Interviewer: How does a helical minibinder cover a patch of aromatic and aliphatic side chains while satisfying the charges and backbone groups around it? That is the problem posed by ribosomal silencing factor RsfS, from the FCB group.

The target sequence is MTDQIPQTLEICTEILQSKKAEDLVMMDLREVSDFSDYFLICTANSGPHSRALADAVQEGMKAAGHPPWHIEGYQTQNWILYDFVDLVVHIFQAEARSFYGLERLWGDAPTRTFEEQSSLLESG

The starting binder is SRIAEIKREIRALQKEIYRLALKVNRLPEAADGEEGQAGTLARYAPELERIQARIDELRVELRALQ

Modelled complex:
């Protein structure tokens, strides 16, 4: 079961939730794209928040043995991405998320949203 | 089959948009003053929307065949 949801995805999801990322969405691209297996997309409420999310992802993933293969947009803060090969993490400010529309672009891909208290339900 | 052809075309267009979007995201460093990021986005918006609209049309065709 865990082999179908990679550890990279689980780690990044927890990091982003712990740093209050907004509107966190996972897209399963395995049947629709050659780029990557998964996208993890979230919204930051400010430039400093987007950098805090990005730093937390980089630090946590590096500590888990998964340094990023490629990083873009860190300086612009409107769209920062971290490419871990099988997973790409996208950190957007709201206007950029709407403009680039990656979720519309792959609208047929299976998606999963992450909401409050899911970790507490798992512990029950 | 026609379904497979449509899926392949959608995938190719998705690659095209994604690469263009990354290119646009890299551009803002040339502008200072009023053009900035908002102006850069507005300049490329028609091209991005044209490709998105074509994907949407193909999706309608795909649903009609399924």
């Amino acid at each position: 079961m865990t082999d179908q949801i990679p550890q990279t995805l689980e780690i990044c999801t927890e990091i982003l939730q712990s740093k209050k990322a907004e509107d966190l969405v996972m897209m399963d691209l395995r049947e629709v794209s050659d780029f990557s297996d998964y996208f993890l997309i979230c919204t930051a409420n400010s430039g400093p928040h987007s950098r805090a999310l990005a730093d937390a992802v980089q630090e946590g993933m590096k500590a888990a043995g998964h340094p990023p293969w490629h990083i873009e947009g860190y300086q612009t803060q409107n769209w920062i991405l971290y490419d871990f090969v099988d997973l790409v993490v996208h950190i957007f400010q709201a206007e950029a998320r709407s403009f680039y529309g990656l979720e519309r672009l792959w609208g047929d891909a299976p998606t999963r949203t992450f909401e409050e208290q899911s970790s507490l339900l798992e512990s029950g | 089959s026609r379904i497979a052809e449509i899926k392949r075309e959608i995938r190719a267009l998705q690659k095209e948009i994604y690469r263009l979007a990354l290119k646009v995201n890299r551009l803002p460093e040339a502008a200072d003053g009023e053009e900035g990021q908002a102006g850069t986005l507005a300049r490329y918006a028609p091209e991005l929307e044209r490709i998105q609209a074509r994907i949407d049309e193909l999706r309608v065709e795909l649903r009609a065949l399924q």

Designer: Every structure and binding outcome here comes from computation, not experiment. Each variant is made from, and compared with, the best design so far, the template.

Interviewer: What does Y18I+R59Y do to the binder?

Designer: It brings a predicted loss. Y18, in helix 1, nestles among target F35, F39, W79, H90, L102 and W106, whereas isoleucine reaches only L105 and W106. In helix 2, Y59 hydrogen-bonds to target D108 but cannot replace arginine's salt bridge. Either substitution could be responsible.

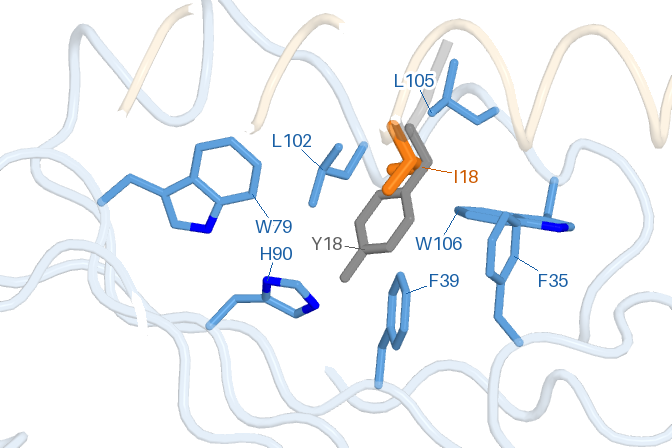
Y18I, with the old side chain gray, the new one orange, and target residues including F35, W79 and W106 blue. Throughout, dashed lines are the polar contacts of just the one model drawn; the text goes by what most predictions agree on, which may be fewer bonds.

Interviewer: And Y18G+R59V?

Designer: Predicted affinity falls sharply. No reliable pose emerges, so there are no new contacts to read. Glycine removes the ring and may loosen helix 1, while valine removes the charge facing target D108.

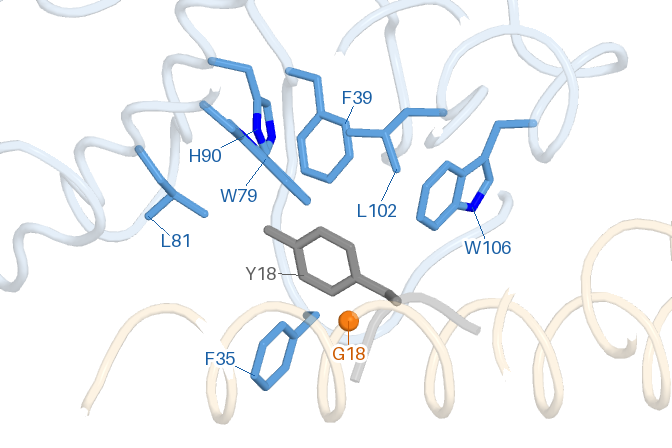
Y18G with target F35, F39, W79 and W106.

Interviewer: What about Q37R+A45G, both in helix 2?

Designer: Predicted binding is about unchanged. R37 gives up glutamine's hydrogen bond to target N78, and G45 only grazes target F99, where alanine rests. Binder Y44 now meets target F99 and Y100, perhaps compensating.

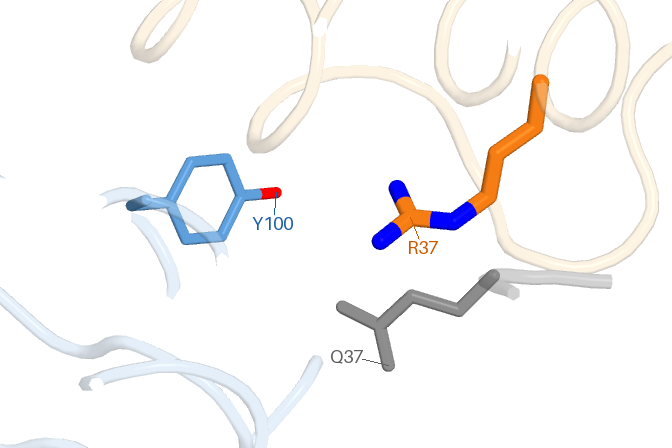
Q37R with target Y100, the old binder laid onto the new pose.

Interviewer: How does L41V+A53Q fare?

Designer: The modelled interface holds level. The shorter valine keeps target F99 but loses Y100, while either residue at binder position 53 merely brushes target R104. Binder Q52 adds a hydrogen bond to the backbone of target G101.

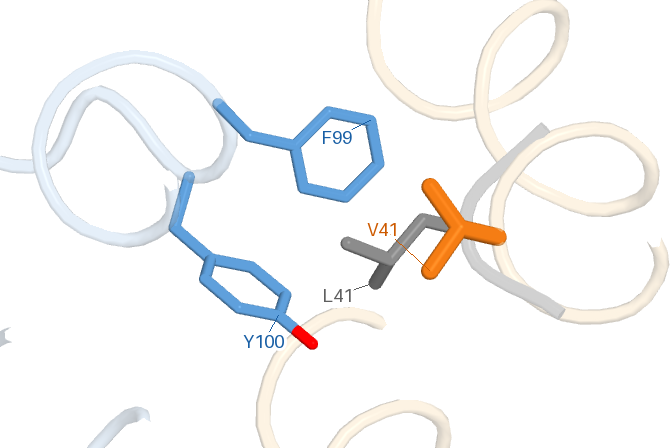
L41V beside target F99 and Y100.

Interviewer: What happens with Y18F+R59V?

Designer: A large predicted loss, with no dependable pose. Phenylalanine keeps the ring and drops only the hydroxyl. That group may matter, but both severe losses share R59V, and valine suits helices poorly, so the cause is unresolved.

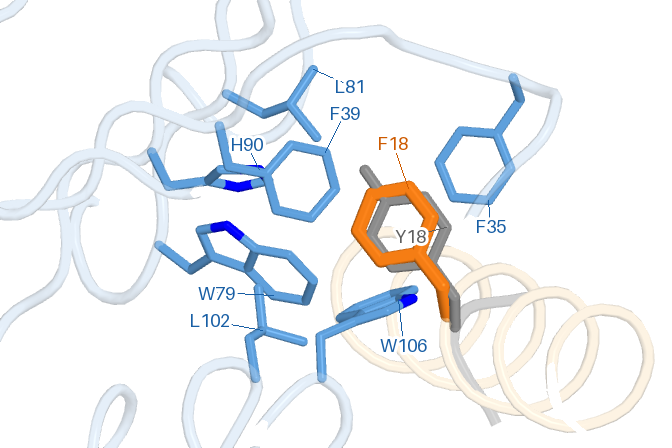
Y18F with target F35, F39, H90 and W106.

Interviewer: And L27A, in helix 1?

Designer: It is predicted to diminish binding. Neither side chain holds a target contact, yet binder E49 loses its salt bridge to target R104, and binder Q52 leaves target L105. The effect seems indirect, perhaps through the binder's own packing.

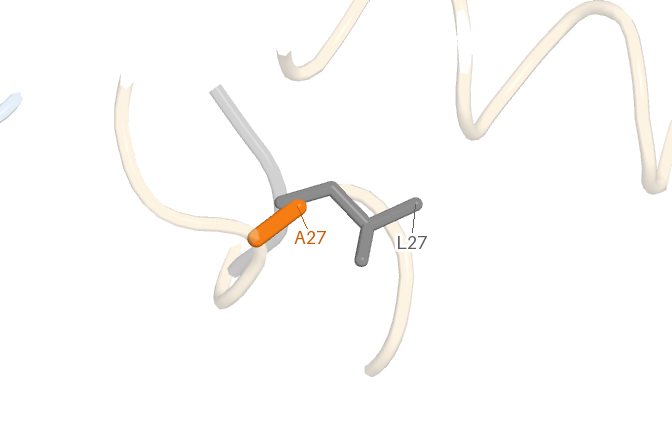
L27A, with no target residue near enough to draw.

Interviewer: What does L41I do?

Designer: Predicted affinity stays about the same. Like valine, isoleucine retains target F99 and lets go of Y100, suggesting that this position needn't reach both rings.

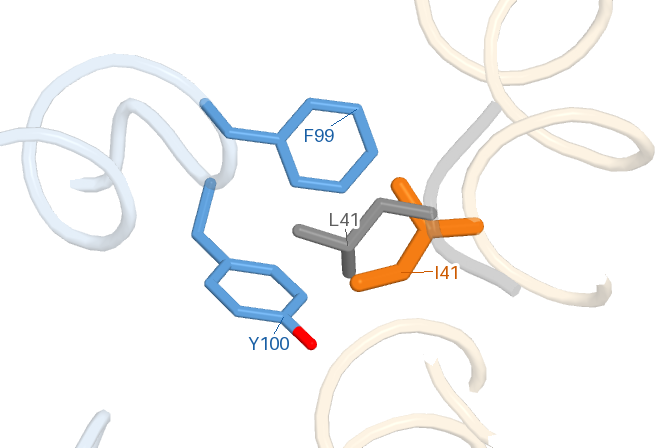
L41I beside target F99 and Y100.

Interviewer: And L48V, further along helix 2?

Designer: Little change is predicted. Leucine leans on target F99 and valine falls short of it, so that contact appears dispensable.

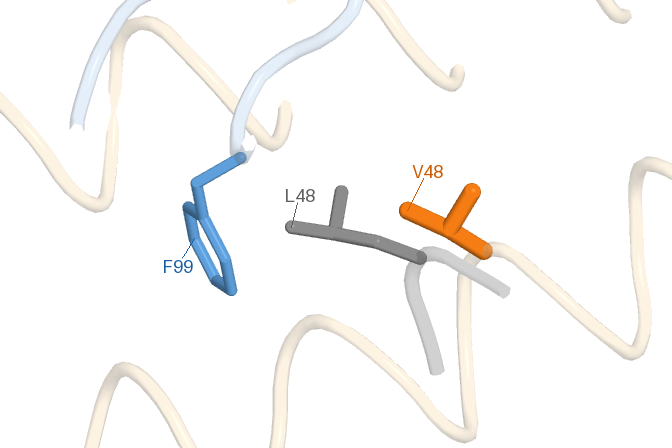
L48V with target F99.

Interviewer: What comes of A45S+E49F?

Designer: The modelled interface deteriorates. Serine keeps alanine's contact with target F99, but phenylalanine abandons the salt bridge to target R104 and finds no partner. That bridge also disappears harmlessly with L48V, so it is an incomplete explanation.

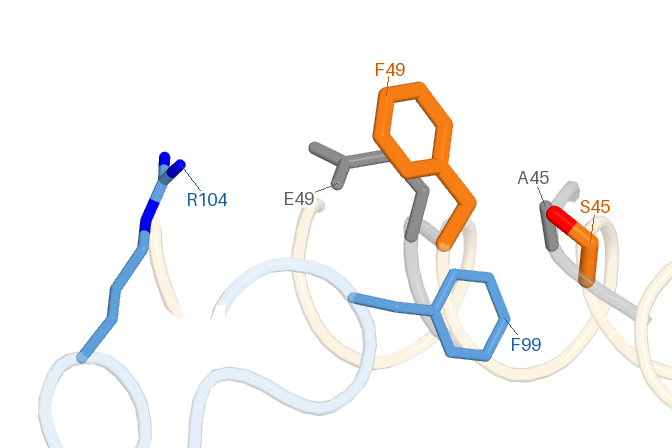
A45S+E49F with target F99 and R104.

Interviewer: And A53Q alone?

Designer: Neither a predicted gain nor a loss. Alanine and glutamine both just skim target R104 from the edge of the interface. The starting design remains the template.

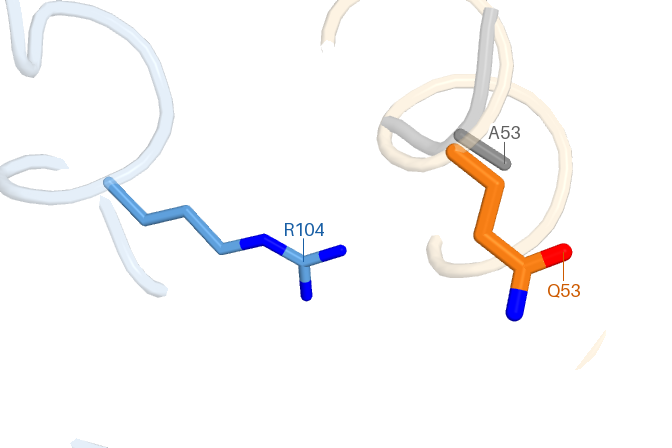
A53Q near target R104.

Interviewer: How about P28V+D56E?

Designer: Predicted affinity rises, and this becomes the template. Unlike proline, V28 lightly touches target T76 and Y100, and neighbouring binder E29 now meets target G73 and hydrogen-bonds to the backbone of Q75. Replacing proline restores a backbone NH, which may let this end of helix 1 settle against the target loop. E56 loses aspartate's salt bridge to target R104, but the two substitutions' effects aren't separated.

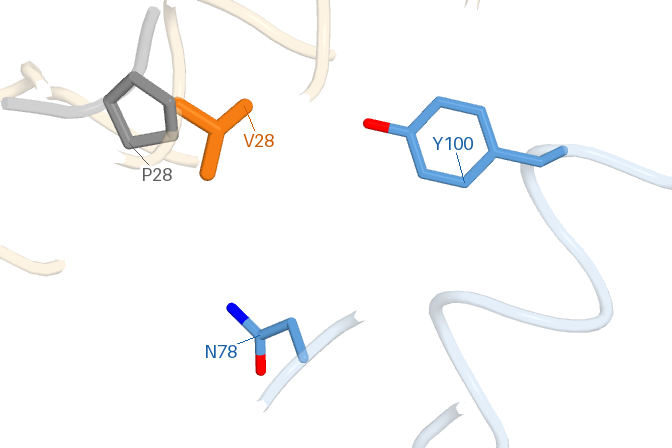
P28V near target N78 and Y100.

Interviewer: From there, what does L41F+R59K give?

Designer: A predicted loss. Phenylalanine contacts target F99, as leucine does. Lysine keeps the hydrogen bond to target L105's backbone but loses arginine's links to R104 and D108. Its shorter reach could be the cause, or the added bulk at binder position 41.

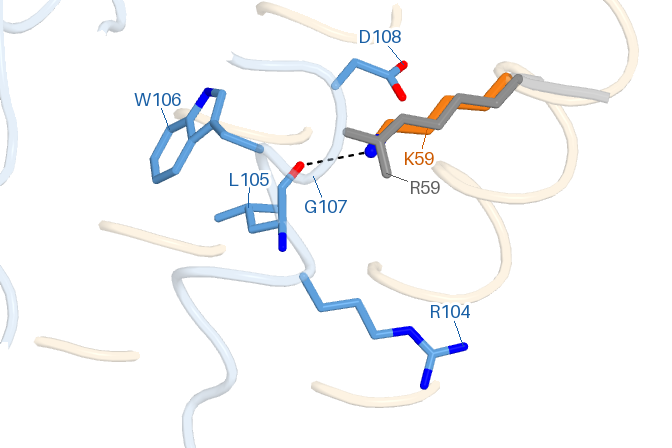
R59K with target R104, L105 and D108.

Interviewer: And I17R, in helix 1?

Designer: It is predicted to boost binding greatly, and is carried into the template. Isoleucine only rests against target L105. Arginine preserves that contact and adds a hydrogen bond to the backbone of target Y100, plausibly because it combines a long nonpolar stem with a hydrogen-donating tip. Binder E49 and E56 also form salt bridges with target R104, and binder Q14 bonds to target D108.

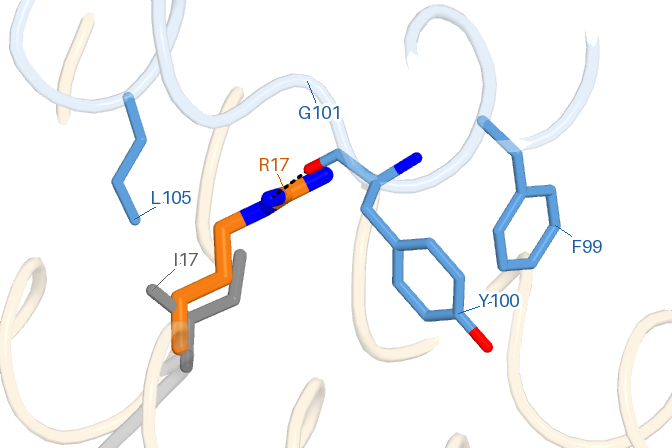
I17R with target F99, Y100, G101 and L105.

Interviewer: What about A21S, a turn along?

Designer: The modelled interface is about as good as before. Serine sits against target W79 and Y100 just as alanine does, apparently small enough to fit, but gains no hydrogen bond to them.

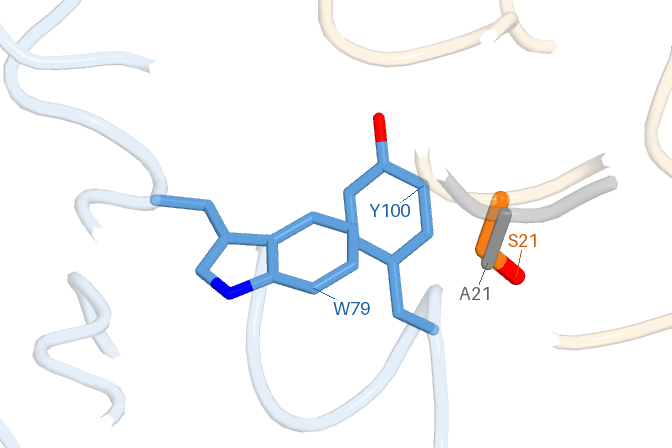
A21S beside target W79 and Y100.

Interviewer: How does E49D compare?

Designer: Predicted binding holds steady. The shorter acid no longer reaches target R104, although binder E56 still pairs with it, which may suffice.

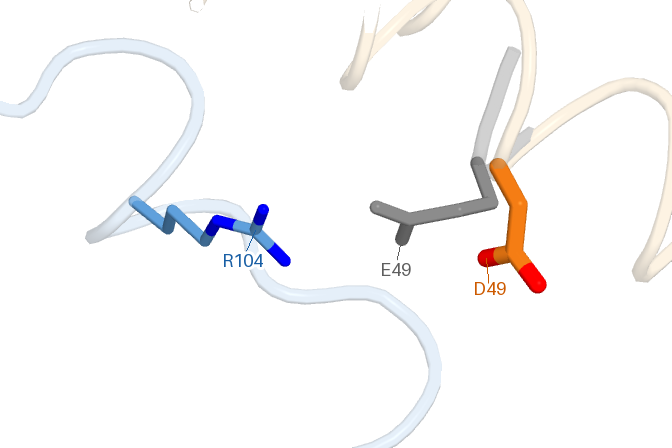
E49D with target R104.

Interviewer: And E56L?

Designer: No appreciable change is predicted. Leucine gives up the salt bridge to target R104 and makes no lasting contact, while binder E49 keeps its bridge. Either acid seems individually expendable in this template.

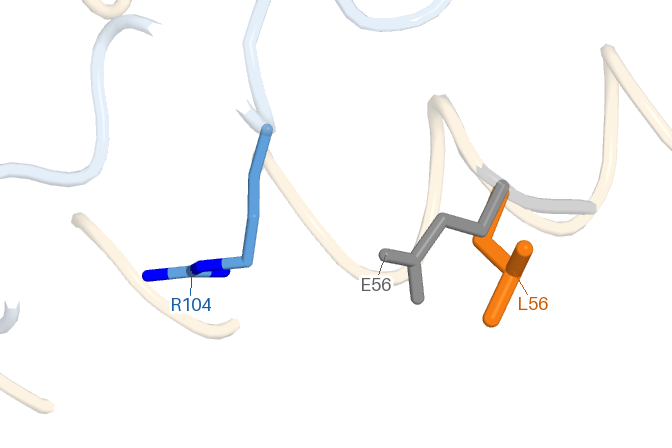
E56L with target R104.

Interviewer: What does N25W do, in helix 1?

Designer: Predicted affinity falls. Tryptophan keeps asparagine's hydrogen bond to target W79's backbone and spreads onto E72, G73, L81 and Y100. However, binder A21 loses contact with target W79 and Y100. The bulky ring may prop the helix away, so extra contacts at one position can come at a neighbour's expense.

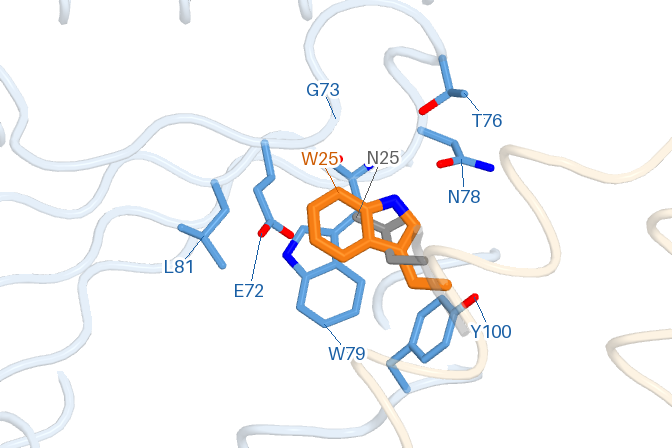
N25W among target E72, G73, W79, L81 and Y100.

Interviewer: What about R59F?

Designer: It leaves predicted binding much as it is. Phenylalanine lies against target D108, replacing arginine's salt bridge there and its hydrogen bonds to the R104 and L105 backbone.

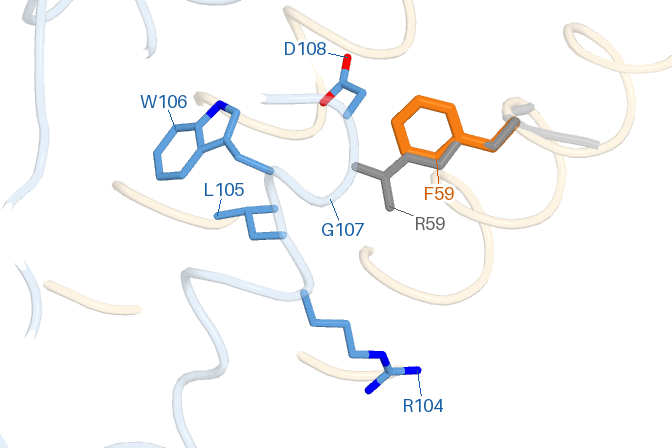
R59F with target R104, L105 and D108.

Interviewer: And R59N?

Designer: Again, predicted affinity hardly moves, although asparagine has no stable target contact. Arginine's bonds thus look optional here. That casts suspicion on the substitutions at binder positions 18 and 41 in the earlier losing pairs, though the templates and the replacements for R59 differ.

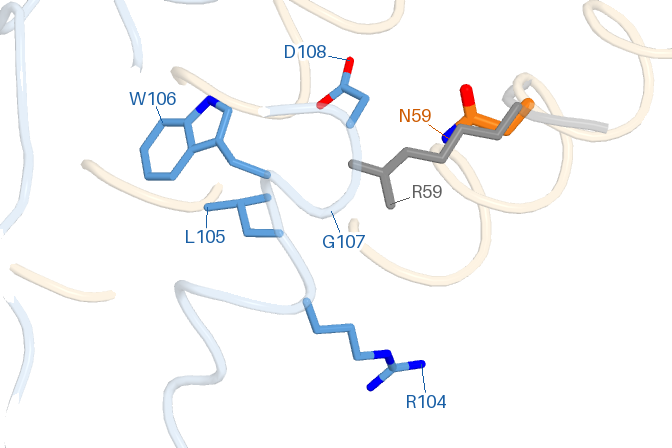
R59N with target R104, L105 and D108.

Interviewer: Which design comes out best overall?

Designer: The one carrying I17R+P28V+D56E, a large predicted gain over the start, with a confidently modelled interface.

Its sequence is SRIAEIKREIRALQKERYRLALKVNRLVEAADGEEGQAGTLARYAPELERIQARIEELRVELRALQ

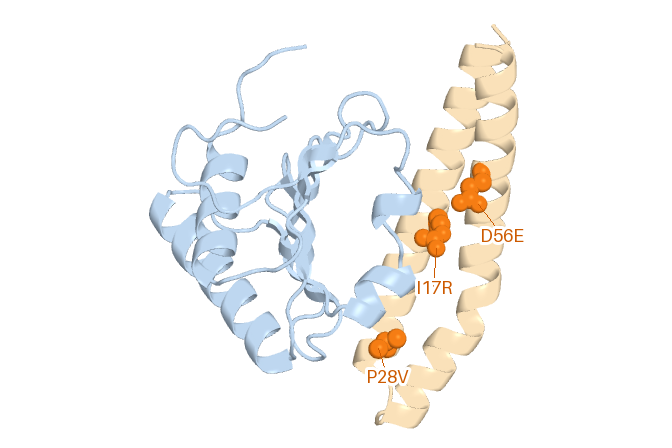
The final complex, target pale blue and binder pale orange, with side chains that differ from the start as orange spheres.

Interviewer: So what does this target want from a binder?

Designer: The predictions favor helix 1 lying closely along the aromatic patch and hydrogen-bonding to the target's backbone. The clearest preference is arginine at binder position 17, spanning target L105 and Y100. They also favor keeping tyrosine at 18, though it only ever changes alongside R59, a small residue at 21, and asparagine over tryptophan at 25. V28 and E56 are favored as a pair.

Helix 2 looks more tolerant. Leucine, isoleucine or valine serves at 41 against target F99, one acid reaching target R104 appears enough, and 59 accepts arginine, phenylalanine or asparagine. The predictions argue against the paired substitutions at 18 and 59, against A45S+E49F and L41F+R59K, and against trimming binder L27 to alanine, even though it has no steady hold on the target.